Scientist: The target is dihydrofolate reductase from Bacilli: MLIALWAQDQKGLIGADGTLPWHLPNDLKFFKEQTINNTIIMGRKTFEGMGKRLLPQRTTIVLTSDPHYQANGALVMHDREEILAYVKQQEHPVFLTGGAGVFEAMIDDCDQLYRTVIAAEFNGDVYFPEIDWTQWKLDHVIDGIVDEKNRYPHQFEFYHRK

The starting design is an 81-residue minibinder: MREITKDDIKFIKFLKKVYKLMKSKGIDEELINLTLEVLTKMYEHGLKSKERKDFYDYIKSLNKKELRDYAKDFVFFYLDF

Predicted structure:
Amino acid sequence: MLIALWAQDQKGLIGADGTLPWHLPNDLKFFKEQTINNTIIMGRKTFEGMGKRLLPQRTTIVLTSDPHYQANGALVMHDREEILAYVKQQEHPVFLTGGAGVFEAMIDDCDQLYRTVIAAEFNGDVYFPEIDWTQWKLDHVIDGIVDEKNRYPHQFEFYHRK
Amino acid sequence: MREITKDDIKFIKFLKKVYKLMKSKGIDEELINLTLEVLTKMYEHGLKSKERKDFYDYIKSLNKKELRDYAKDFVFFYLDF
Repeated sequence: MLIALWAQDQKGLIGADGTLPWHLPNDLKFFKEQTINNTIIMGRKTFEGMGKRLLPQRTTIVLTSDPHYQANGALVMHDREEILAYVKQQEHPVFLTGGAGVFEAMIDDCDQLYRTVIAAEFNGDVYFPEIDWTQWKLDHVIDGIVDEKNRYPHQFEFYHRK
Repeated sequence: MREITKDDIKFIKFLKKVYKLMKSKGIDEELINLTLEVLTKMYEHGLKSKERKDFYDYIKSLNKKELRDYAKDFVFFYLDF
């Protein structure tokens, strides 16, 4: 099962100058809870920006067109077909975790969407790719807890493909 | 060139505190520097004084293993978005 996992503001903003324009610890906690003991897919640029480090308790796939890429203990895949073949063999979720280019390349292959929507508007320059929302059904929503450390109203939305 | 503000000075002091804390807990230099880079980008996009204090107090409460694992997730989570 392939699942896209991301956070956005009300306008679809997902990034600003290589980071998030908000601080929302509950969303980081949600990300960890969903991905622990599962597989995550990231681009080569992201993996290298991490110093080629592996996140604890995750299987990491690095997506790159470079056939000779050495991923320092991560799995390396080169195209959509390799990823889909891997996903079919897994009993656990496989998460697309970005960036924007990875989402654009494979959002149409996802079975489910896990979207955090932050009820605010921020300034930034990276937006989630357009989705034909008529293909997707909202299963349920979890309201995020607002407190002194999580000051933006937010919801965790779960969709499946119709 | 923009002028250095009072908040810029407070932010630089905050980064020095984070560096010292992470180093004192045995976190490797590269992961510390990545954490500071992310915090700097967040500051440029409006990270406020209270959020900086909350971040510092939280990581201060963590042992070495917890802090290293948290810092990896923190850097990954904020780096590309």

Where do they meet?

Colleague: Binder helix 4 sets F76 and F77 into a largely hydrophobic cleft lined by target L20, L28, F31, M50 and L55. Binder helices 2 and 3 touch the rim, and acidic binder residues pair with target K32, R53, R58 and R151. All structures and binding effects here are predictions, not measurements.

Scientist: With that design as the template, what do K72I, D73A and L79V in helix 4 do?

Colleague: The predicted effect is neutral, so the template stays. A73 gives up salt bridges to target K32 and R58, while I72 gains packing against target R53 and L55, V79 adds target T46, and binder D80 pairs with target K45. Gains and losses may cancel.

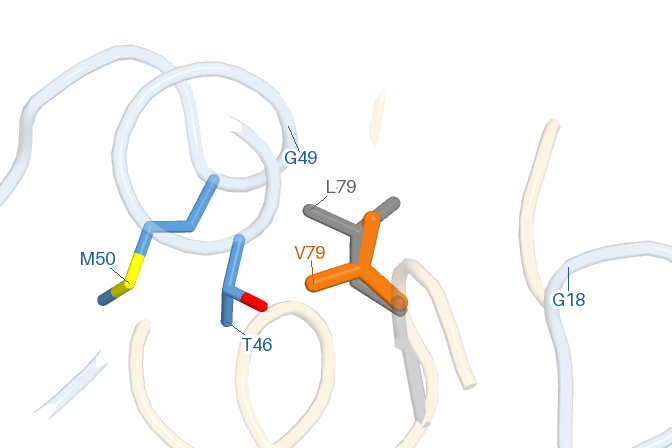
L79V, with the old side chain gray, the new one orange, and target G18, T46, G49 and M50 blue. Each close-up shows one of several predicted models, with close polar atoms joined by dashes; the text follows the consensus of the predictions, so the two can differ.

Scientist: What about K41S, D69W and F81Q?

Colleague: Their predicted effect is negative. In the template, K41 lies against target G18 and T19, D69 against target P56, and terminal F81 against target I14 and F103. The variant cannot be placed reliably, so its contacts are unknown.

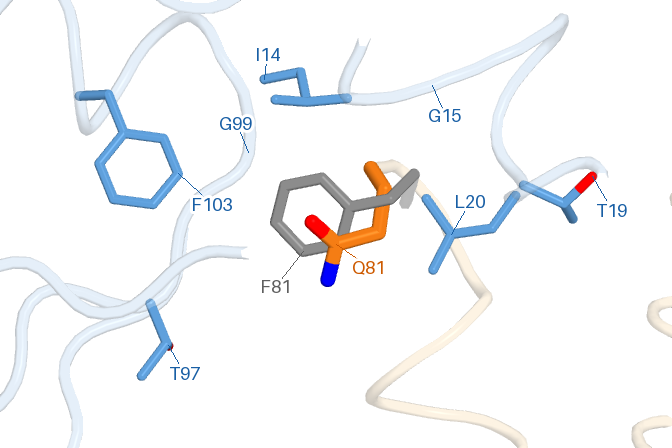
F81Q with target I14, L20, T97, G99 and F103.

Scientist: And E51Q, F74K and F81L?

Colleague: This round is predicted to be negative, with no dependable pose. Q51 removes the helix 3 charge that pairs with target R151, K74 puts a charge near target L28, and L81 removes an aromatic ring. Any of these could contribute.

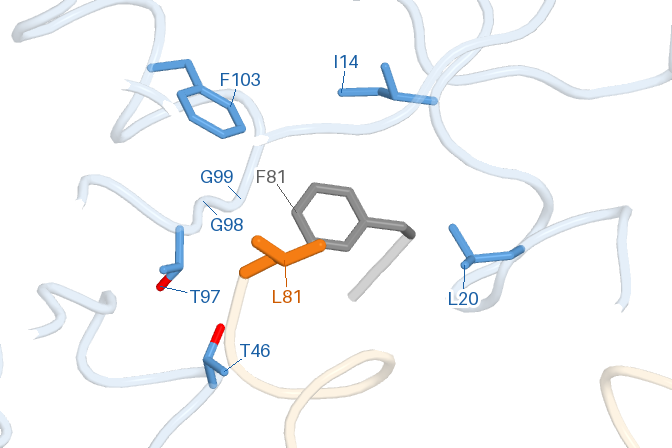
F81L, overlaid on the template's pose, with target I14, G98, G99 and F103.

Scientist: How do V38I, L47V and F77D fare?

Colleague: The prediction is negative, and the placement uncertain. Binder V38 only grazes target T19 and L47 rests on target H23, but F77 sits among target L20, D27, L28 and F31. Aspartate there would plausibly lose packing and bring two acids together.

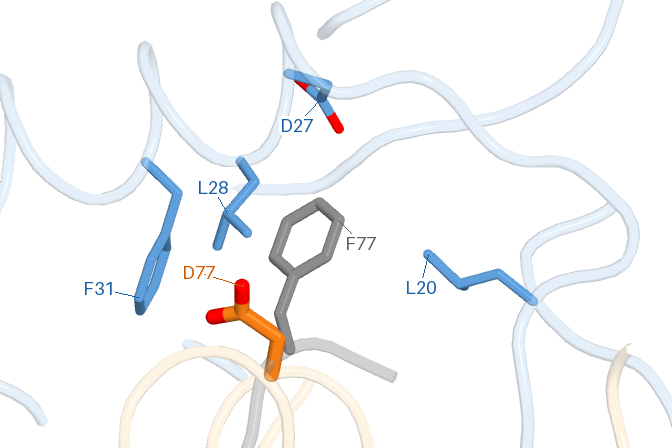
F77D, overlaid on the template's pose, with target L20, D27, L28 and F31.

Scientist: What comes of H45M, K48Q and D54E?

Colleague: A negative predicted effect. Template H45 touches target A16, and D54 touches target K149. Removing the K48 charge near target R151 might ease repulsion, but without a trustworthy pose the contacts cannot explain the result.

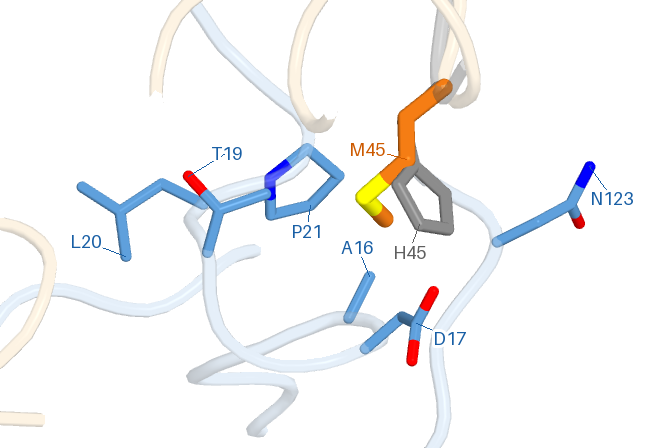
H45M, overlaid on the template's pose, with target A16, T19 and P21.

Scientist: And D54N, Y70R and D80E?

Colleague: These also come out negative, with no settled pose predicted. R70 replaces a helix 4 ring lying on target L28 with a charge, perhaps a poor match for leucine. The mutations beside target K149 and G18 could matter too.

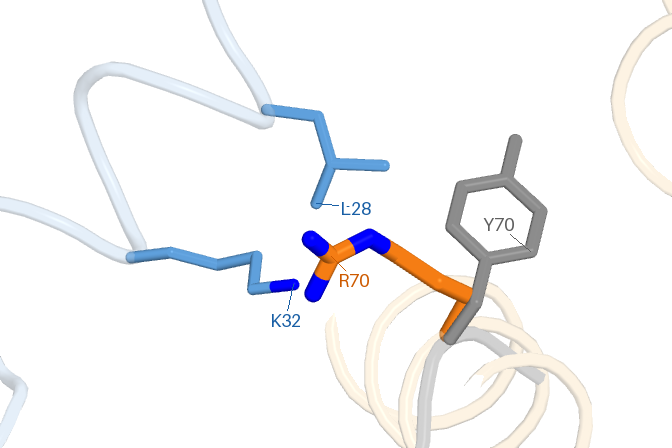
Y70R, overlaid on the template's pose, with target L28 and K32.

Scientist: What happens with M42L, F77H and F81Q?

Colleague: The predicted effect is strongly positive, and this becomes the template. H77 keeps a ring against target L20 and L28 and adds a hydrogen bond to target D27. Binder L42, in helix 2, and Q81 touch the target more lightly than their predecessors, and target T19 now hydrogen-bonds with binder H45 instead of Y78. No single mutation can take the credit.

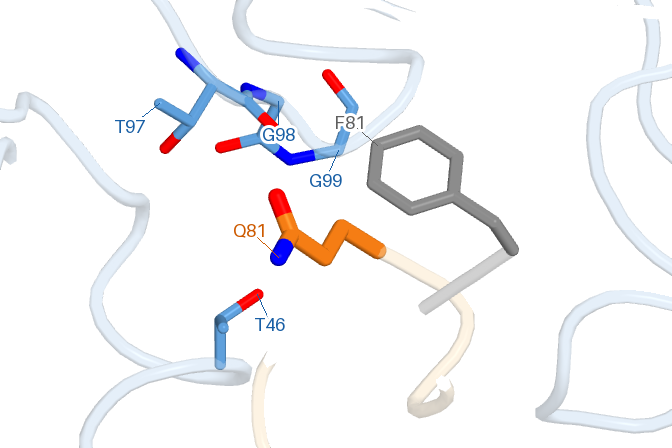
F81Q, with the old binder overlaid on the new pose, beside target T46, T97, G98 and G99.

Scientist: From there, what about E51Q, D73Y and D80T?

Colleague: They have a large negative predicted effect. Q51 and Y73 still touch target R151 and R58, respectively, but both salt bridges go, and T80 loses the backbone hydrogen bond to target G18. The tyrosine's added packing and hydrogen bond apparently do not compensate.

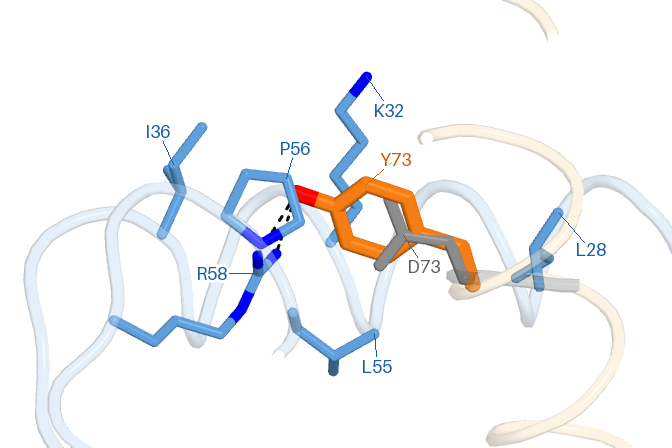
D73Y with target K32, L55, P56 and R58.

Scientist: And E51Y, D80E and Q81M?

Colleague: The prediction is strongly negative. Y51 cannot form the salt bridge to target R151, and the tail mutations may disturb the backbone bond to target G18. No reliable structure emerges to check either idea.

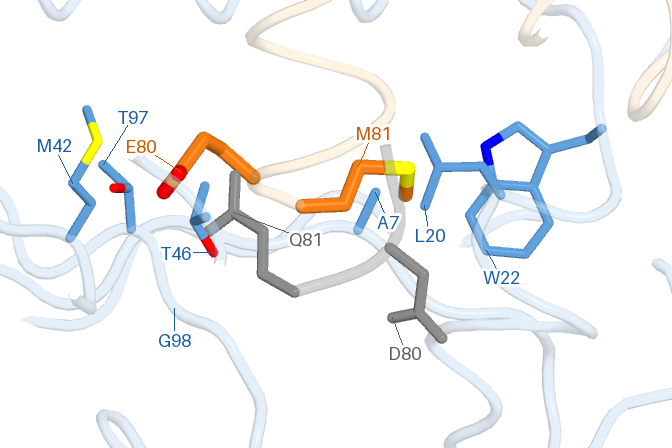
Q81M and D80E, overlaid on the template's pose, with target L20, W22, T46 and T97.

Scientist: How about D28S, D73G and V75T?

Colleague: Here too the predicted effect is large and negative, and the pose unresolved. The acids that pair with target R53 and R58 disappear, and a more polar residue replaces the valine against target M50. Glycine may also loosen helix 4.

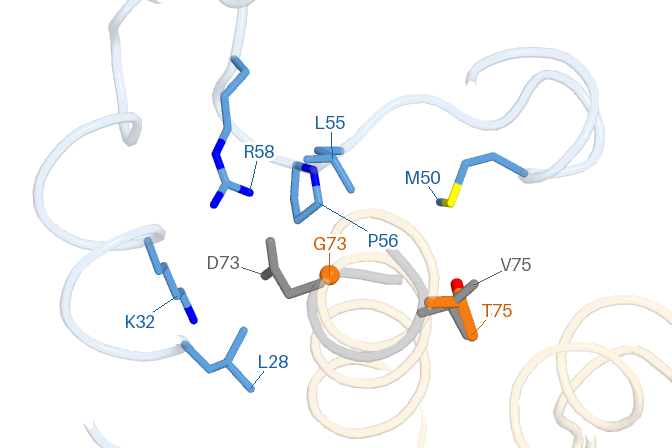
D73G and V75T, overlaid on the template's pose, with target K32, M50 and R58.

Scientist: What does D54F do alone?

Colleague: Its predicted effect is strongly positive, and it joins the template. In helix 3, D54 touches target K149, whereas F54 lies against both E148 and K149. The ring probably covers the hydrocarbon stretches of those side chains, and the swap removes an acid near target E148.

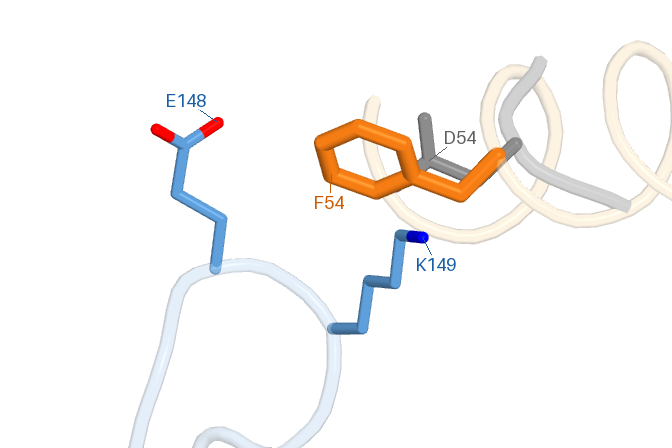
D54F with target E148 and K149.

Scientist: And H77F?

Colleague: It is neutral in the predictions, so H77 stays. Phenylalanine loses hydrogen bonds to target D27 and the L28 backbone but gains packing with target L20 and F31, seemingly an even trade.

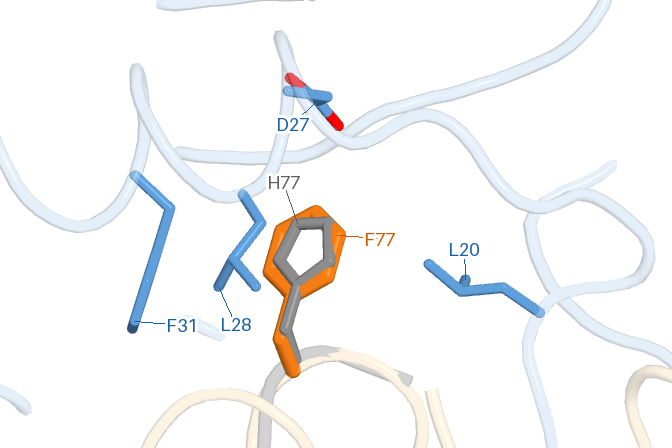
H77F with target L20, D27, L28 and F31.

Scientist: What about L42Q?

Colleague: That mutation has a strongly negative predicted effect. L42 brushes target L20, W22 and H23, while Q42 contacts target T19 and hydrogen-bonds to the L20 backbone. Binder H45 loses its hydrogen bonds to target A16 and T19, so in this template glutamine may unsettle the fit along that loop.

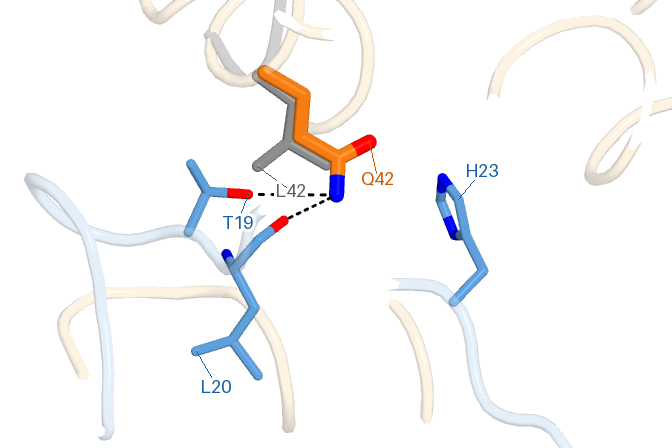
L42Q, with the old binder overlaid on the new pose, beside target T19, L20 and H23.

Scientist: And K41I, F54D and Y70V?

Colleague: The round is predicted to be strongly negative, leaving no credible pose. Isoleucine cannot make K41's salt bridge and hydrogen bond to target D17, and valine offers target L28 less surface than tyrosine. F54D reverses a mutation that helps by itself, so it probably contributes.

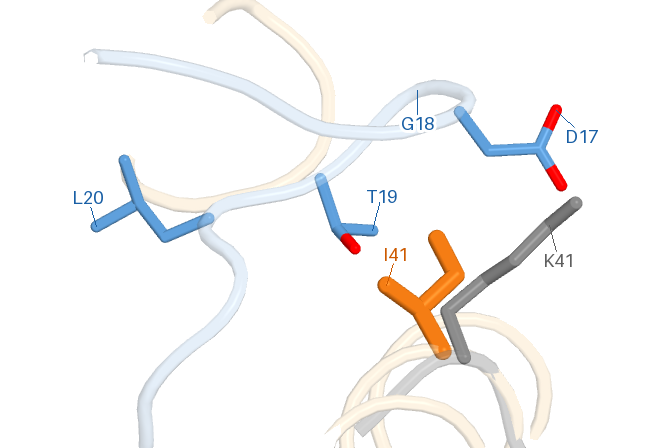
K41I, overlaid on the template's pose, with target D17, G18, T19 and L20.

Scientist: What do L42Q, H77F and D80N do together?

Colleague: Their predicted effect is positive, and all three enter the template. N80 trades a backbone bond with target G18 for hydrogen bonds to target T46 and the backbones of T97 and G99, which suits an amide able to both donate and accept. Q42 now hydrogen-bonds to target H23, and F77 regains target L20 and F31.

Alone, L42Q is strongly negative and H77F neutral, which points to D80N or to the combination. Binder H45 loses the same hydrogen bonds as with L42Q alone, so that loss does not by itself decide the outcome.

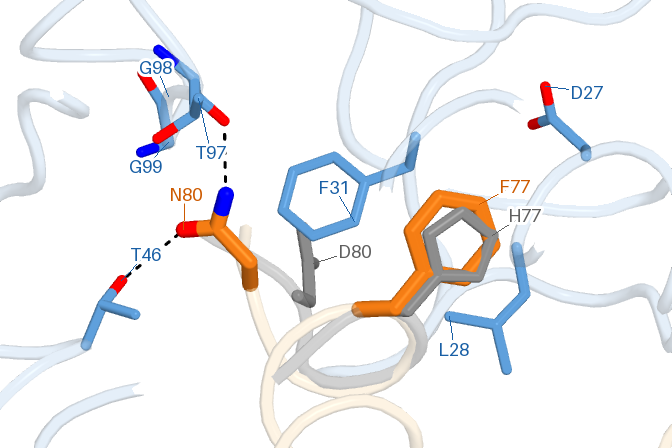
D80N and H77F with target D27, F31, T46, T97 and G99.

Scientist: How does H45L fare?

Colleague: The predicted effect is negative, so histidine stays. This helix 2 position shifts its contact from target P21 to A16, and binder K50 loses a salt bridge to target E148. Leucine may seat this edge of the binder less well.

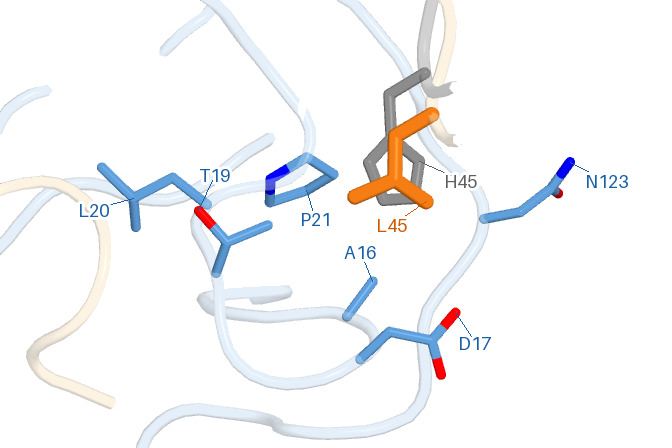
H45L with target A16, T19 and P21.

Scientist: And F77H?

Colleague: Essentially no change is predicted, and the template keeps F77. Histidine exchanges packing against target L20 for a hydrogen bond to target D27, while binder Y78 gains contact with target W22. Either ring seems to suit the pocket.

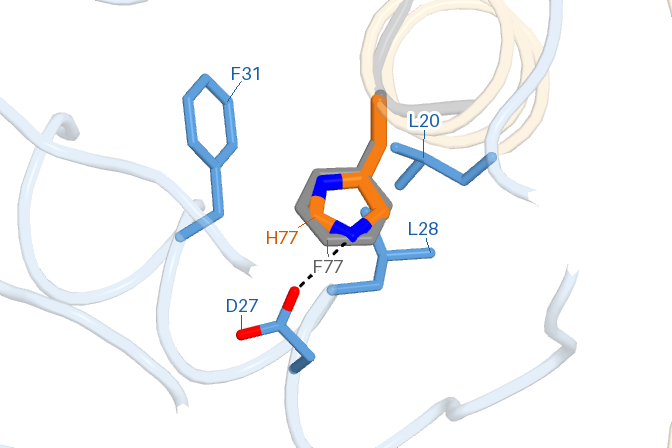
F77H with target L20, D27, L28 and F31.

Scientist: Which design is best overall?

Colleague: The one carrying M42Q, D54F, D80N and F81Q. Its predicted effect relative to the start is strongly positive, and its interface is modelled with confidence: MREITKDDIKFIKFLKKVYKLMKSKGIDEELINLTLEVLTKQYEHGLKSKERKFFYDYIKSLNKKELRDYAKDFVFFYLNQ

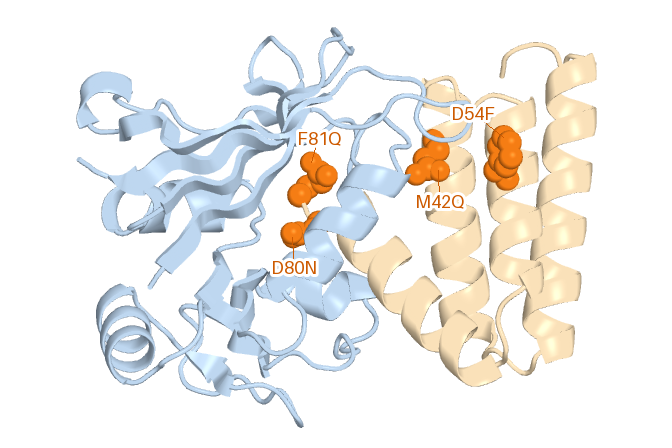
The final complex, with the target pale blue, the binder pale orange, and side chains that differ from the start as orange spheres.

Scientist: So what does this target want from a binder?

Colleague: The predictions favor rings in and around the cleft: binder Y70, F76 and Y78, with phenylalanine or histidine at 77. The case for F76 and Y78 rests on contacts alone. At the rim, the clearest gain is phenylalanine at 54, against target E148 and K149, and histidine is preferred to leucine at 45. In the tail they favor the amides N80 and Q81, which hydrogen-bond to the target backbone, while Q42 is favored only alongside F77 and N80.

They also favor keeping the charge pairs: binder D28 and E30 with target R53, binder K41 with target D17, binder E51 with target R151, and binder D73 with target R58, although one variant loses that last pair at no net cost. Avoid removing several salt bridges at once or placing charges at 70, 74 or 77, though both warnings come from combined mutations.